# Substitutions in a nanobody against a Nocardioides response regulator

Target, a response regulator from Nocardioides: MCVRSLVADDEPDIRDFIGHVLARAGHDVTTAGDGAEVLERASEDHFDLVVVDHHMPRMTGLAVADELSRASPDTKVLVMSGDLDVGREHPHFLPKPFNRGEFMAAVDSLLGLTG

Starting nanobody, numbered sequentially along the chain: DVQLVESGGGLVQPGGSLRLSCAASGFLDEDNIMSWFRQAPGKEREFIGAINYDGSLTYYAVSEKGRFTISRDNSKNTLYLQMNSLRPEDTAVYYCAASRYYTGIRTAAGYDYWGQGTLVTVSS

Predicted complex (target, then binder):
Amino acid sequence: MCVRSLVADDEPDIRDFIGHVLARAGHDVTTAGDGAEVLERASEDHFDLVVVDHHMPRMTGLAVADELSRASPDTKVLVMSGDLDVGREHPHFLPKPFNRGEFMAAVDSLLGLTG
Amino acid sequence: DVQLVESGGGLVQPGGSLRLSCAASGFLDEDNIMSWFRQAPGKEREFIGAINYDGSLTYYAVSEKGRFTISRDNSKNTLYLQMNSLRPEDTAVYYCAASRYYTGIRTAAGYDYWGQGTLVTVSS
């Protein structure tokens, strides 16, 4: 079974990196440019994982996570930010900066794929 | 510790080509990004391009699009810059850089490790 993942970060370099790492791990990856697009795509299809940056135009990652907790409660949401106070507001948080290993450890832990 | 050593610089005529190499040693972390910068006399270091740990993602300065190609050979732990259609404006010291993190990959401040540089002179 392939993990369906939605990735949103308004910084293209980071979005490309995250998308690449997840695709190499066997995820079926969809990207979004802002939080409104995340919610639109999640209303149209089911995603197992949403990885979302907090500091996006129009809608923050925390606002996206809050809406998804109601609209799609089976979807796991990982919020990323350089602002550590954001981690106090959401249980699944990855501080920036991070490398590939740190990112995949956070994803695997959230999905319950650790042995 | 990490050491980066550039080579392949030299004198080349306008329109010519040159391939730079950067040998990395002391790396223990496979999760890295490597980059080329250059610095002309009296100017700040300028981003040229970067490449991720397995070579699948490349990043280029808009101004260098189409003339320069970045690549890496992890079996030799070496980064390359192929430069074609060289112009006198390309005369600079070329630097190799590396970082463990994706933080400001297009700026010098985003890199923790630097080589000593190799001089490229483009002159008729």

All structures and outcomes were computed, not measured, with each effect judged by comparing predicted interfaces.

## D to S at position 31, Y to V at 53, Y to F at 101, R to K at 106

The binder carrying these substitutions was predicted to underperform the starting sequence. Originally, binder D31 and R106 formed salt bridges with target R100 and D13, respectively, while binder Y53 lay against target R100 and binder Y101 against target P97 and F98. The variant could not be placed reliably, leaving the cause unresolved.

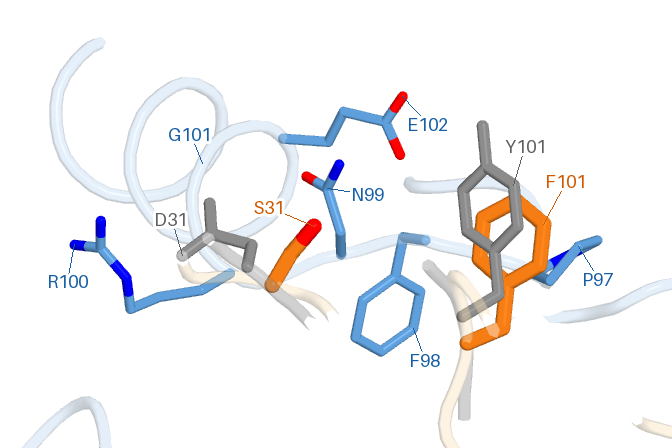
Y to F at position 101 and D to S at 31, overlaid on the parent pose (old side chains gray, new orange), with target P97 through E102 in blue. Each close-up shows one of several predicted models, with close polar atoms joined by dashes; the text follows the consensus of the predictions, so the two can differ.

## I to V at position 105

This design looked like a worse binder than the parent sequence in the prediction. Binder I105 had touched target D13; shorter valine may have offered less contact, although its placement was uncertain.

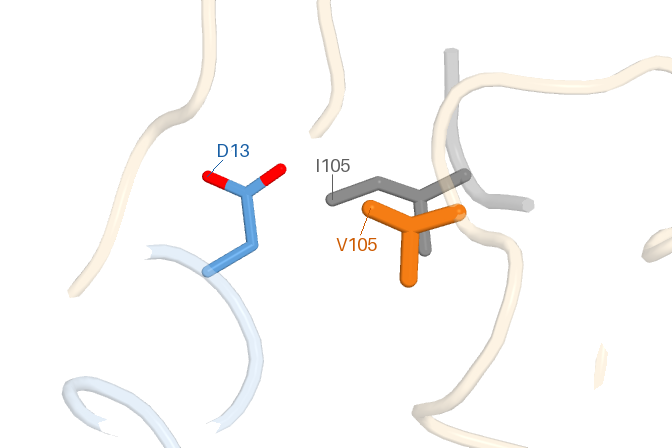
I to V at position 105, beside target D13.

## R to Y at position 106

This substitution made predicted binding weaker. No dependable pose emerged, but neutral tyrosine could not reproduce the arginine's salt bridge with target D13, a plausible cause.

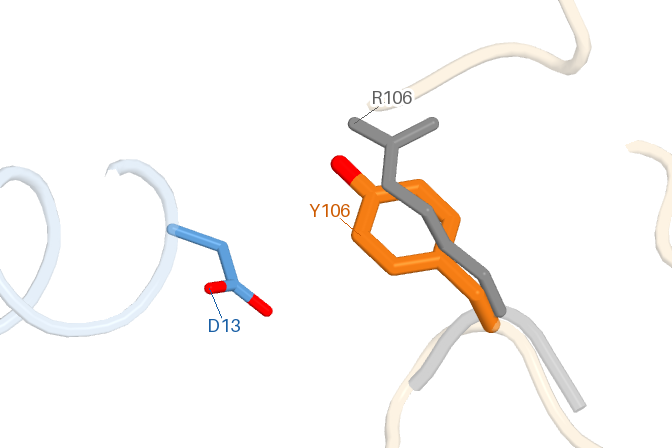
R to Y at position 106, beside target D13.

## Y to L at position 102

This substitution enhanced predicted affinity, and the design became the parent sequence. Tyrosine had rested on target F17. Leucine instead lay along target F98, N99 and R100, forming a backbone-to-backbone hydrogen bond with F98. Binder I33 and N52 now reached target F17, and binder Y53 met target H20, suggesting that the smaller side chain let the nanobody settle closer.

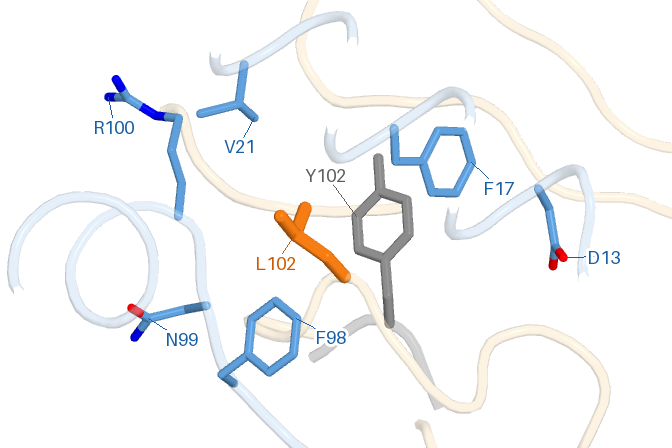
Y to L at position 102, among target F17, V21, F98, N99 and R100.

## D to N at position 54

The binder carrying this substitution was predicted to fall far below its parent. Binder D54 had made a hydrogen bond with target H20 and a salt bridge with target R24. Asparagine is similar in shape but neutral, so lost charge was the likely cause, though the new pose was uncertain.

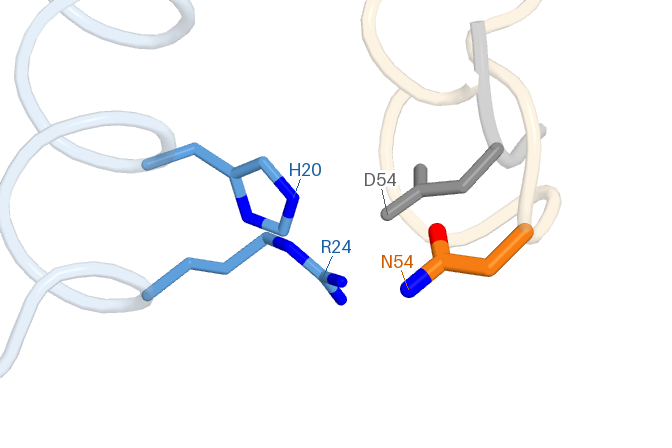
D to N at position 54, beside target H20 and R24.

## Y to Q at position 59, Y to L at 101, L to F at 102, I to K at 105

In the model, this design looked like a much worse binder. Binder Y59 and I105 had contacted target D13 and F17, while binder Y101 and L102 lined the target's P97–R100 stretch. Both patches changed together, and no reliable pose showed which mattered.

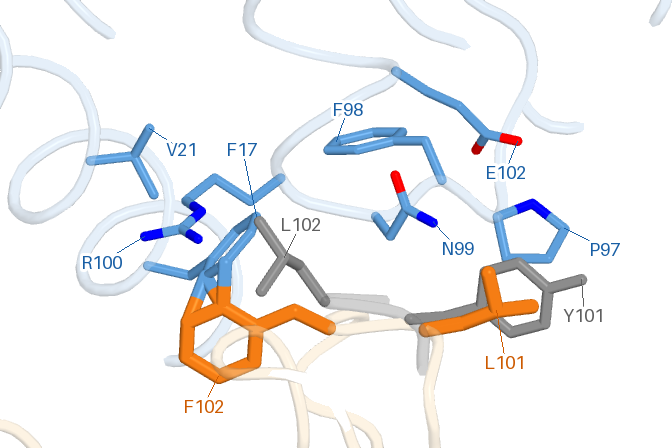
L to F at position 102 and Y to L at 101, near target F17, V21 and P97 through R100.

## N to Y at position 32, Y to L at 101, I to L at 105

Together these substitutions made predicted binding stronger and were carried forward. Binder L101 kept the tyrosine's contacts with target P97, F98 and N99, so a ring appeared unnecessary there. Binder L105 retained target F17 but left D13, and position 32 made no lasting contact before or after. Binder T103 gained a hydrogen bond to the target's F98 backbone, which may have contributed.

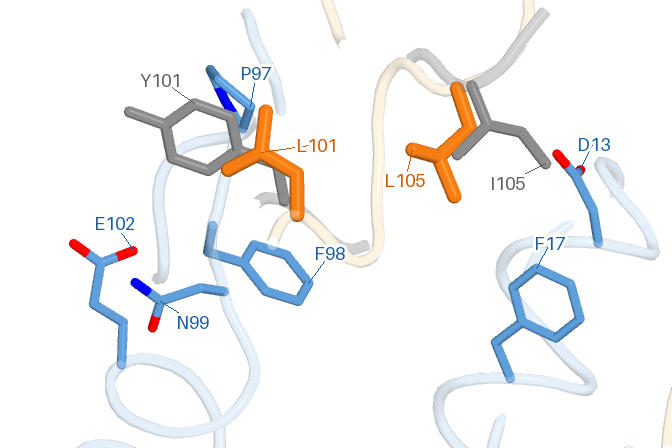
Y to L at position 101 and I to L at 105, near target D13, F17 and P97 through N99.

## D to E at position 31, Y to E at 59, T to S at 103

These substitutions sharply reduced predicted affinity and left the pose unsettled. Binder D31 had paired with target R100, and binder Y59 had touched target P12 and D13. Glutamate at 59 might have been repelled by D13, while serine lacked a methyl group that probably helped binder T103 fit against target I14, K96 and F98.

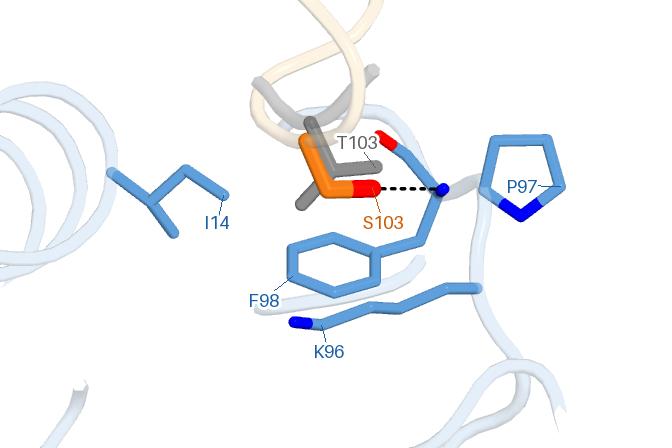
T to S at position 103, among target I14, K96, P97 and F98.

## D to N at position 31, S to T at 56, L to F at 102

The binder carrying this set was predicted to trail its parent by a wide margin. Binder D31 lost the charge that had paired with target R100, whereas binder S56 had only grazed target H20. Phenylalanine may have been too bulky for leucine's place against target V21 and F98, but it was not tested alone and the pose was unreliable.

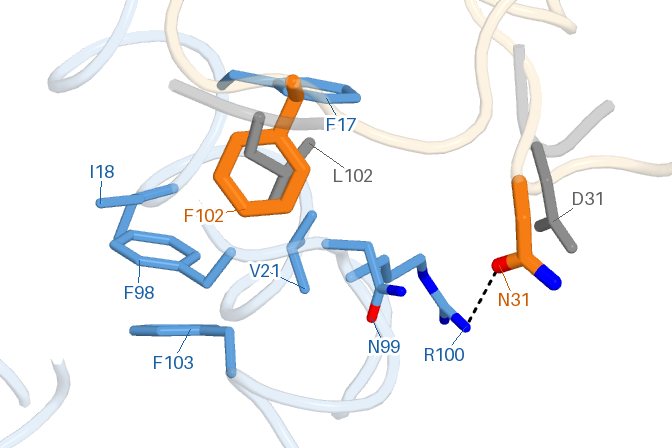
L to F at position 102 and D to N at 31, near target F17, V21, F98 and R100.

## G to Y at position 104

This design was modelled as a far worse binder. The glycine had made no persistent contact and the variant had no trustworthy placement, so contacts did not explain the result.

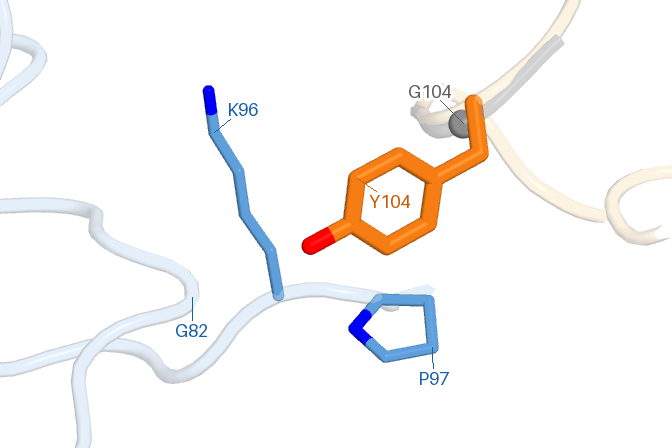
G to Y at position 104, near target G82, K96 and P97.

## I to D at position 33, Y to T at 53, L to V at 57, R to K at 100

These substitutions weakened predicted binding. Binder D33 gained a salt bridge with target R100, but binder D31 lost its own. Threonine at 53 gave up the tyrosine's packing against target H20 and R24, a possible cost, while binder positions 57 and 100 kept their partners.

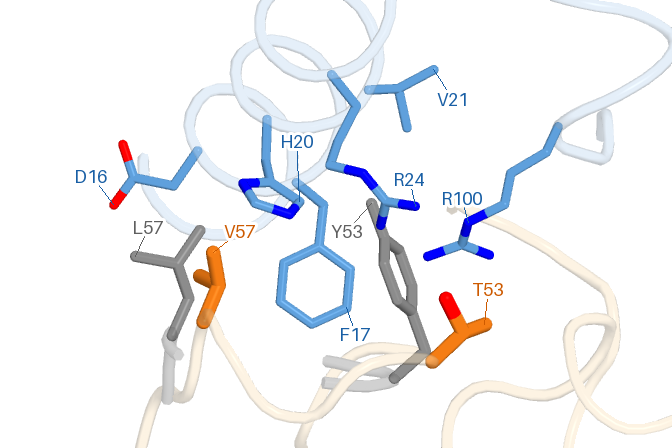
L to V at position 57 and Y to T at 53, near target D16, F17, H20, R24 and R100.

## T to L at position 103

This substitution greatly reduced predicted affinity. Threonine had nestled against target I14, K96 and F98 and hydrogen-bonded to the F98 backbone. Leucine, larger and lacking a hydroxyl, probably suited that partly polar site poorly, though its pose was unresolved.

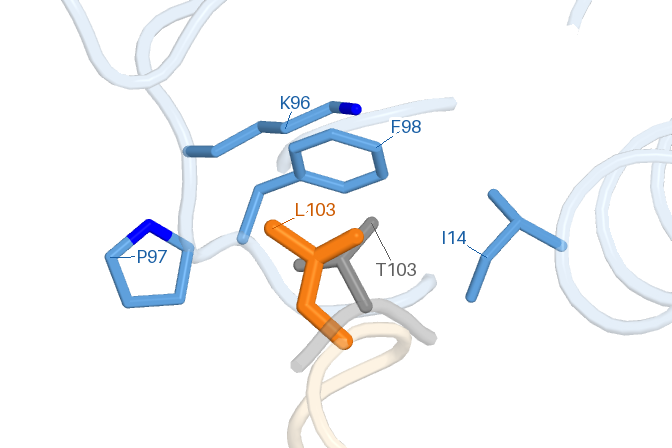
T to L at position 103, among target I14, K96, P97 and F98.

## L to I at position 28, R to E at 100, G to Y at 104, G to Y at 110

The binder carrying these substitutions was predicted to outperform its parent and replaced it. Where the glycines had made no lasting contact, binder Y104 met target K96 and P97, and binder Y110 also met P97; aromatic rings commonly pack well against proline. Binder position 28 stayed out of contact. Binder position 100 still only brushed target N99 and R100, although reversing its charge may have eased repulsion. Tyrosine at 104 had been strongly unfavorable alone, so its effect apparently depended on the accompanying substitutions.

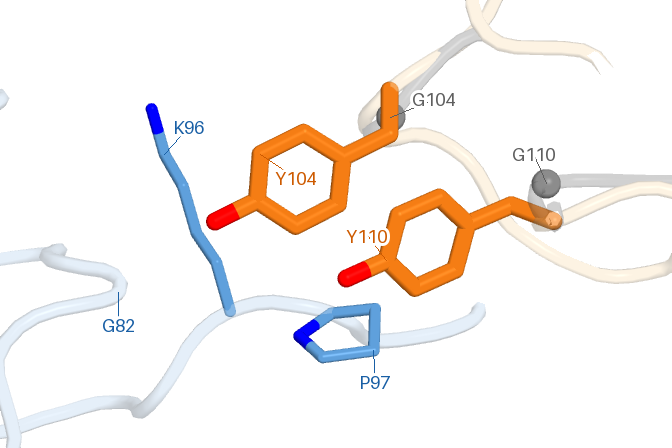
G to Y at positions 104 and 110, near target G82, K96 and P97.

## D to I at position 31, T to D at 107, A to E at 109

This design looked like a better binder in the prediction and became the parent sequence. Binder position 31 exchanged its salt bridge with target R100 for a backbone hydrogen bond, and binder D29 gained one too. Positions 107 and 109 remained without steady contacts. Binder Y32 engaged target F17 and H20, while losses included binder N52's contact with F17 and binder T103's hydrogen bond. No single substitution could be credited.

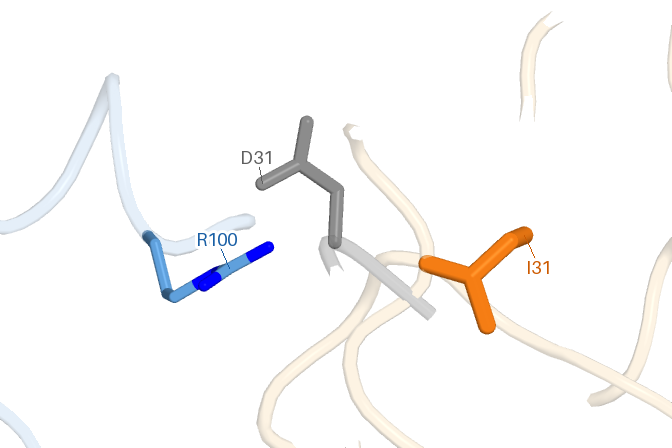
D to I at position 31, beside target R100.

## Y to V at position 32

This substitution strengthened predicted binding and was kept. Valine retained target F17 and R100 but gave up the tyrosine's contacts with target H20 and V21. Binder N52 and Y53 gained packing against F17, while binder L57 and Y59 lost contacts with target D16. The smaller residue may have let its neighbors close around the F17 ring.

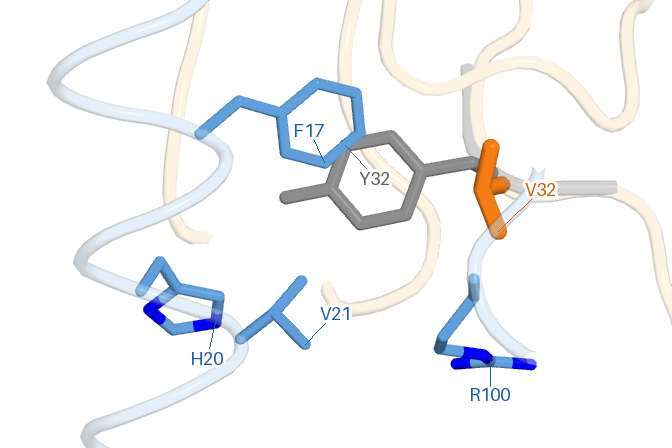
Y to V at position 32, among target F17, H20, V21 and R100.

## N to L at position 52

This substitution cut predicted affinity severely. Asparagine had lain against target F17. Although more hydrophobic, leucine may have crowded that spot; no reliable pose was available to confirm this.

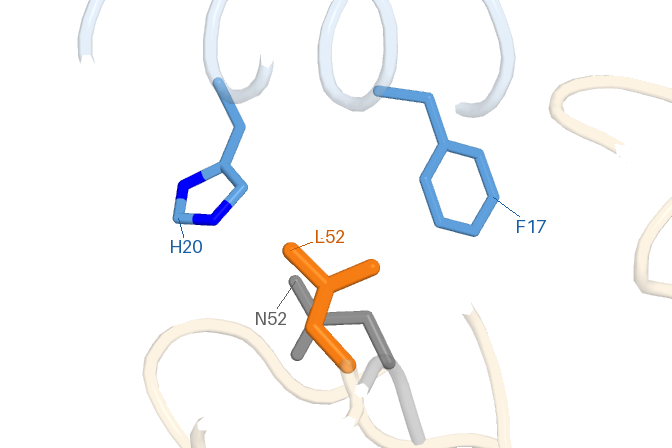
N to L at position 52, beside target F17 and H20.

## Y to Q at position 53, T to D at 103, Y to L at 104

The binder carrying this combination was predicted to fare far worse than its parent, and its placement was uncertain. It lost one ring against target F17 and H20 and another against target K96 and P97. Aspartate at 103 may also have been costly to bury beside target I14 and F98.

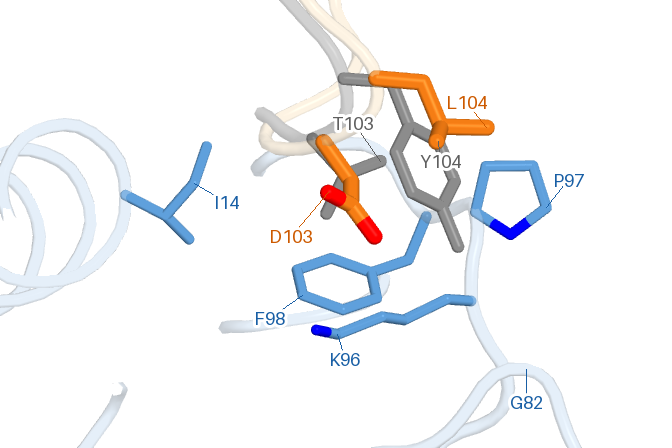
T to D at position 103 and Y to L at 104, near target I14, K96, P97 and F98.

## S to Y at position 56, Y to W at 59, E to Y at 100, R to Y at 106

This design was modelled as a much poorer binder. Binder W59 added contact with target F17, and binder Y100 rested on target N99. However, position 56 lost its hydrogen bond to target H20, position 106 traded its salt bridge with target D13 for a hydrogen bond, and binder Y53 left target F17 and H20. The added aromatic packing apparently could not compensate.

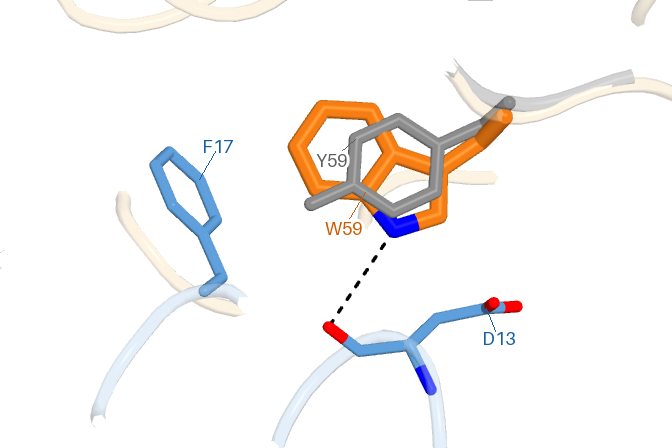
Y to W at position 59, beside target D13 and F17.

## What the target favored

The best design arose with V at position 32 and was predicted to bind far better than the start, through a confidently modelled interface. It carried I28, I31, V32, E100, L101, L102, Y104, L105, D107, E109 and Y110.

Its sequence: DVQLVESGGGLVQPGGSLRLSCAASGFIDEIVIMSWFRQAPGKEREFIGAINYDGSLTYYAVSEKGRFTISRDNSKNTLYLQMNSLRPEDTAVYYCAASELLTYLRDAEYYDYWGQGTLVTVSS

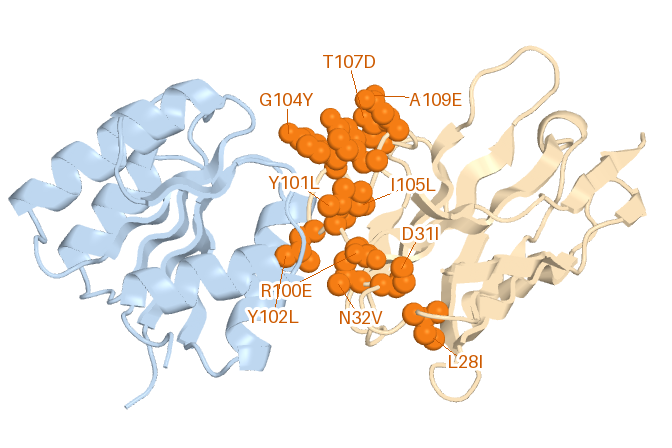
The final complex, with the target pale blue, the binder pale orange and side chains differing from the start as orange spheres.

Along the target's K96–N99 loop, the predictions favored leucine at binder position 102 and threonine at 103, both combining packing with hydrogen bonds to the target's F98 backbone. Binder L101, Y104 and Y110 covered target P97, though they were favored only in combinations.

On the target's helical face, the predictions favored compact binder V32 and N52, alongside I33, Y53 and L57, around target F17. They also favored complementary charges at either end: binder D54 against target R24, and binder R106 against target D13.

The predictions argued against neutralizing those charges, placing an aromatic ring at binder position 102, introducing leucine at 52 or 103, shortening 105 to valine, or adding tyrosine at 104 alone.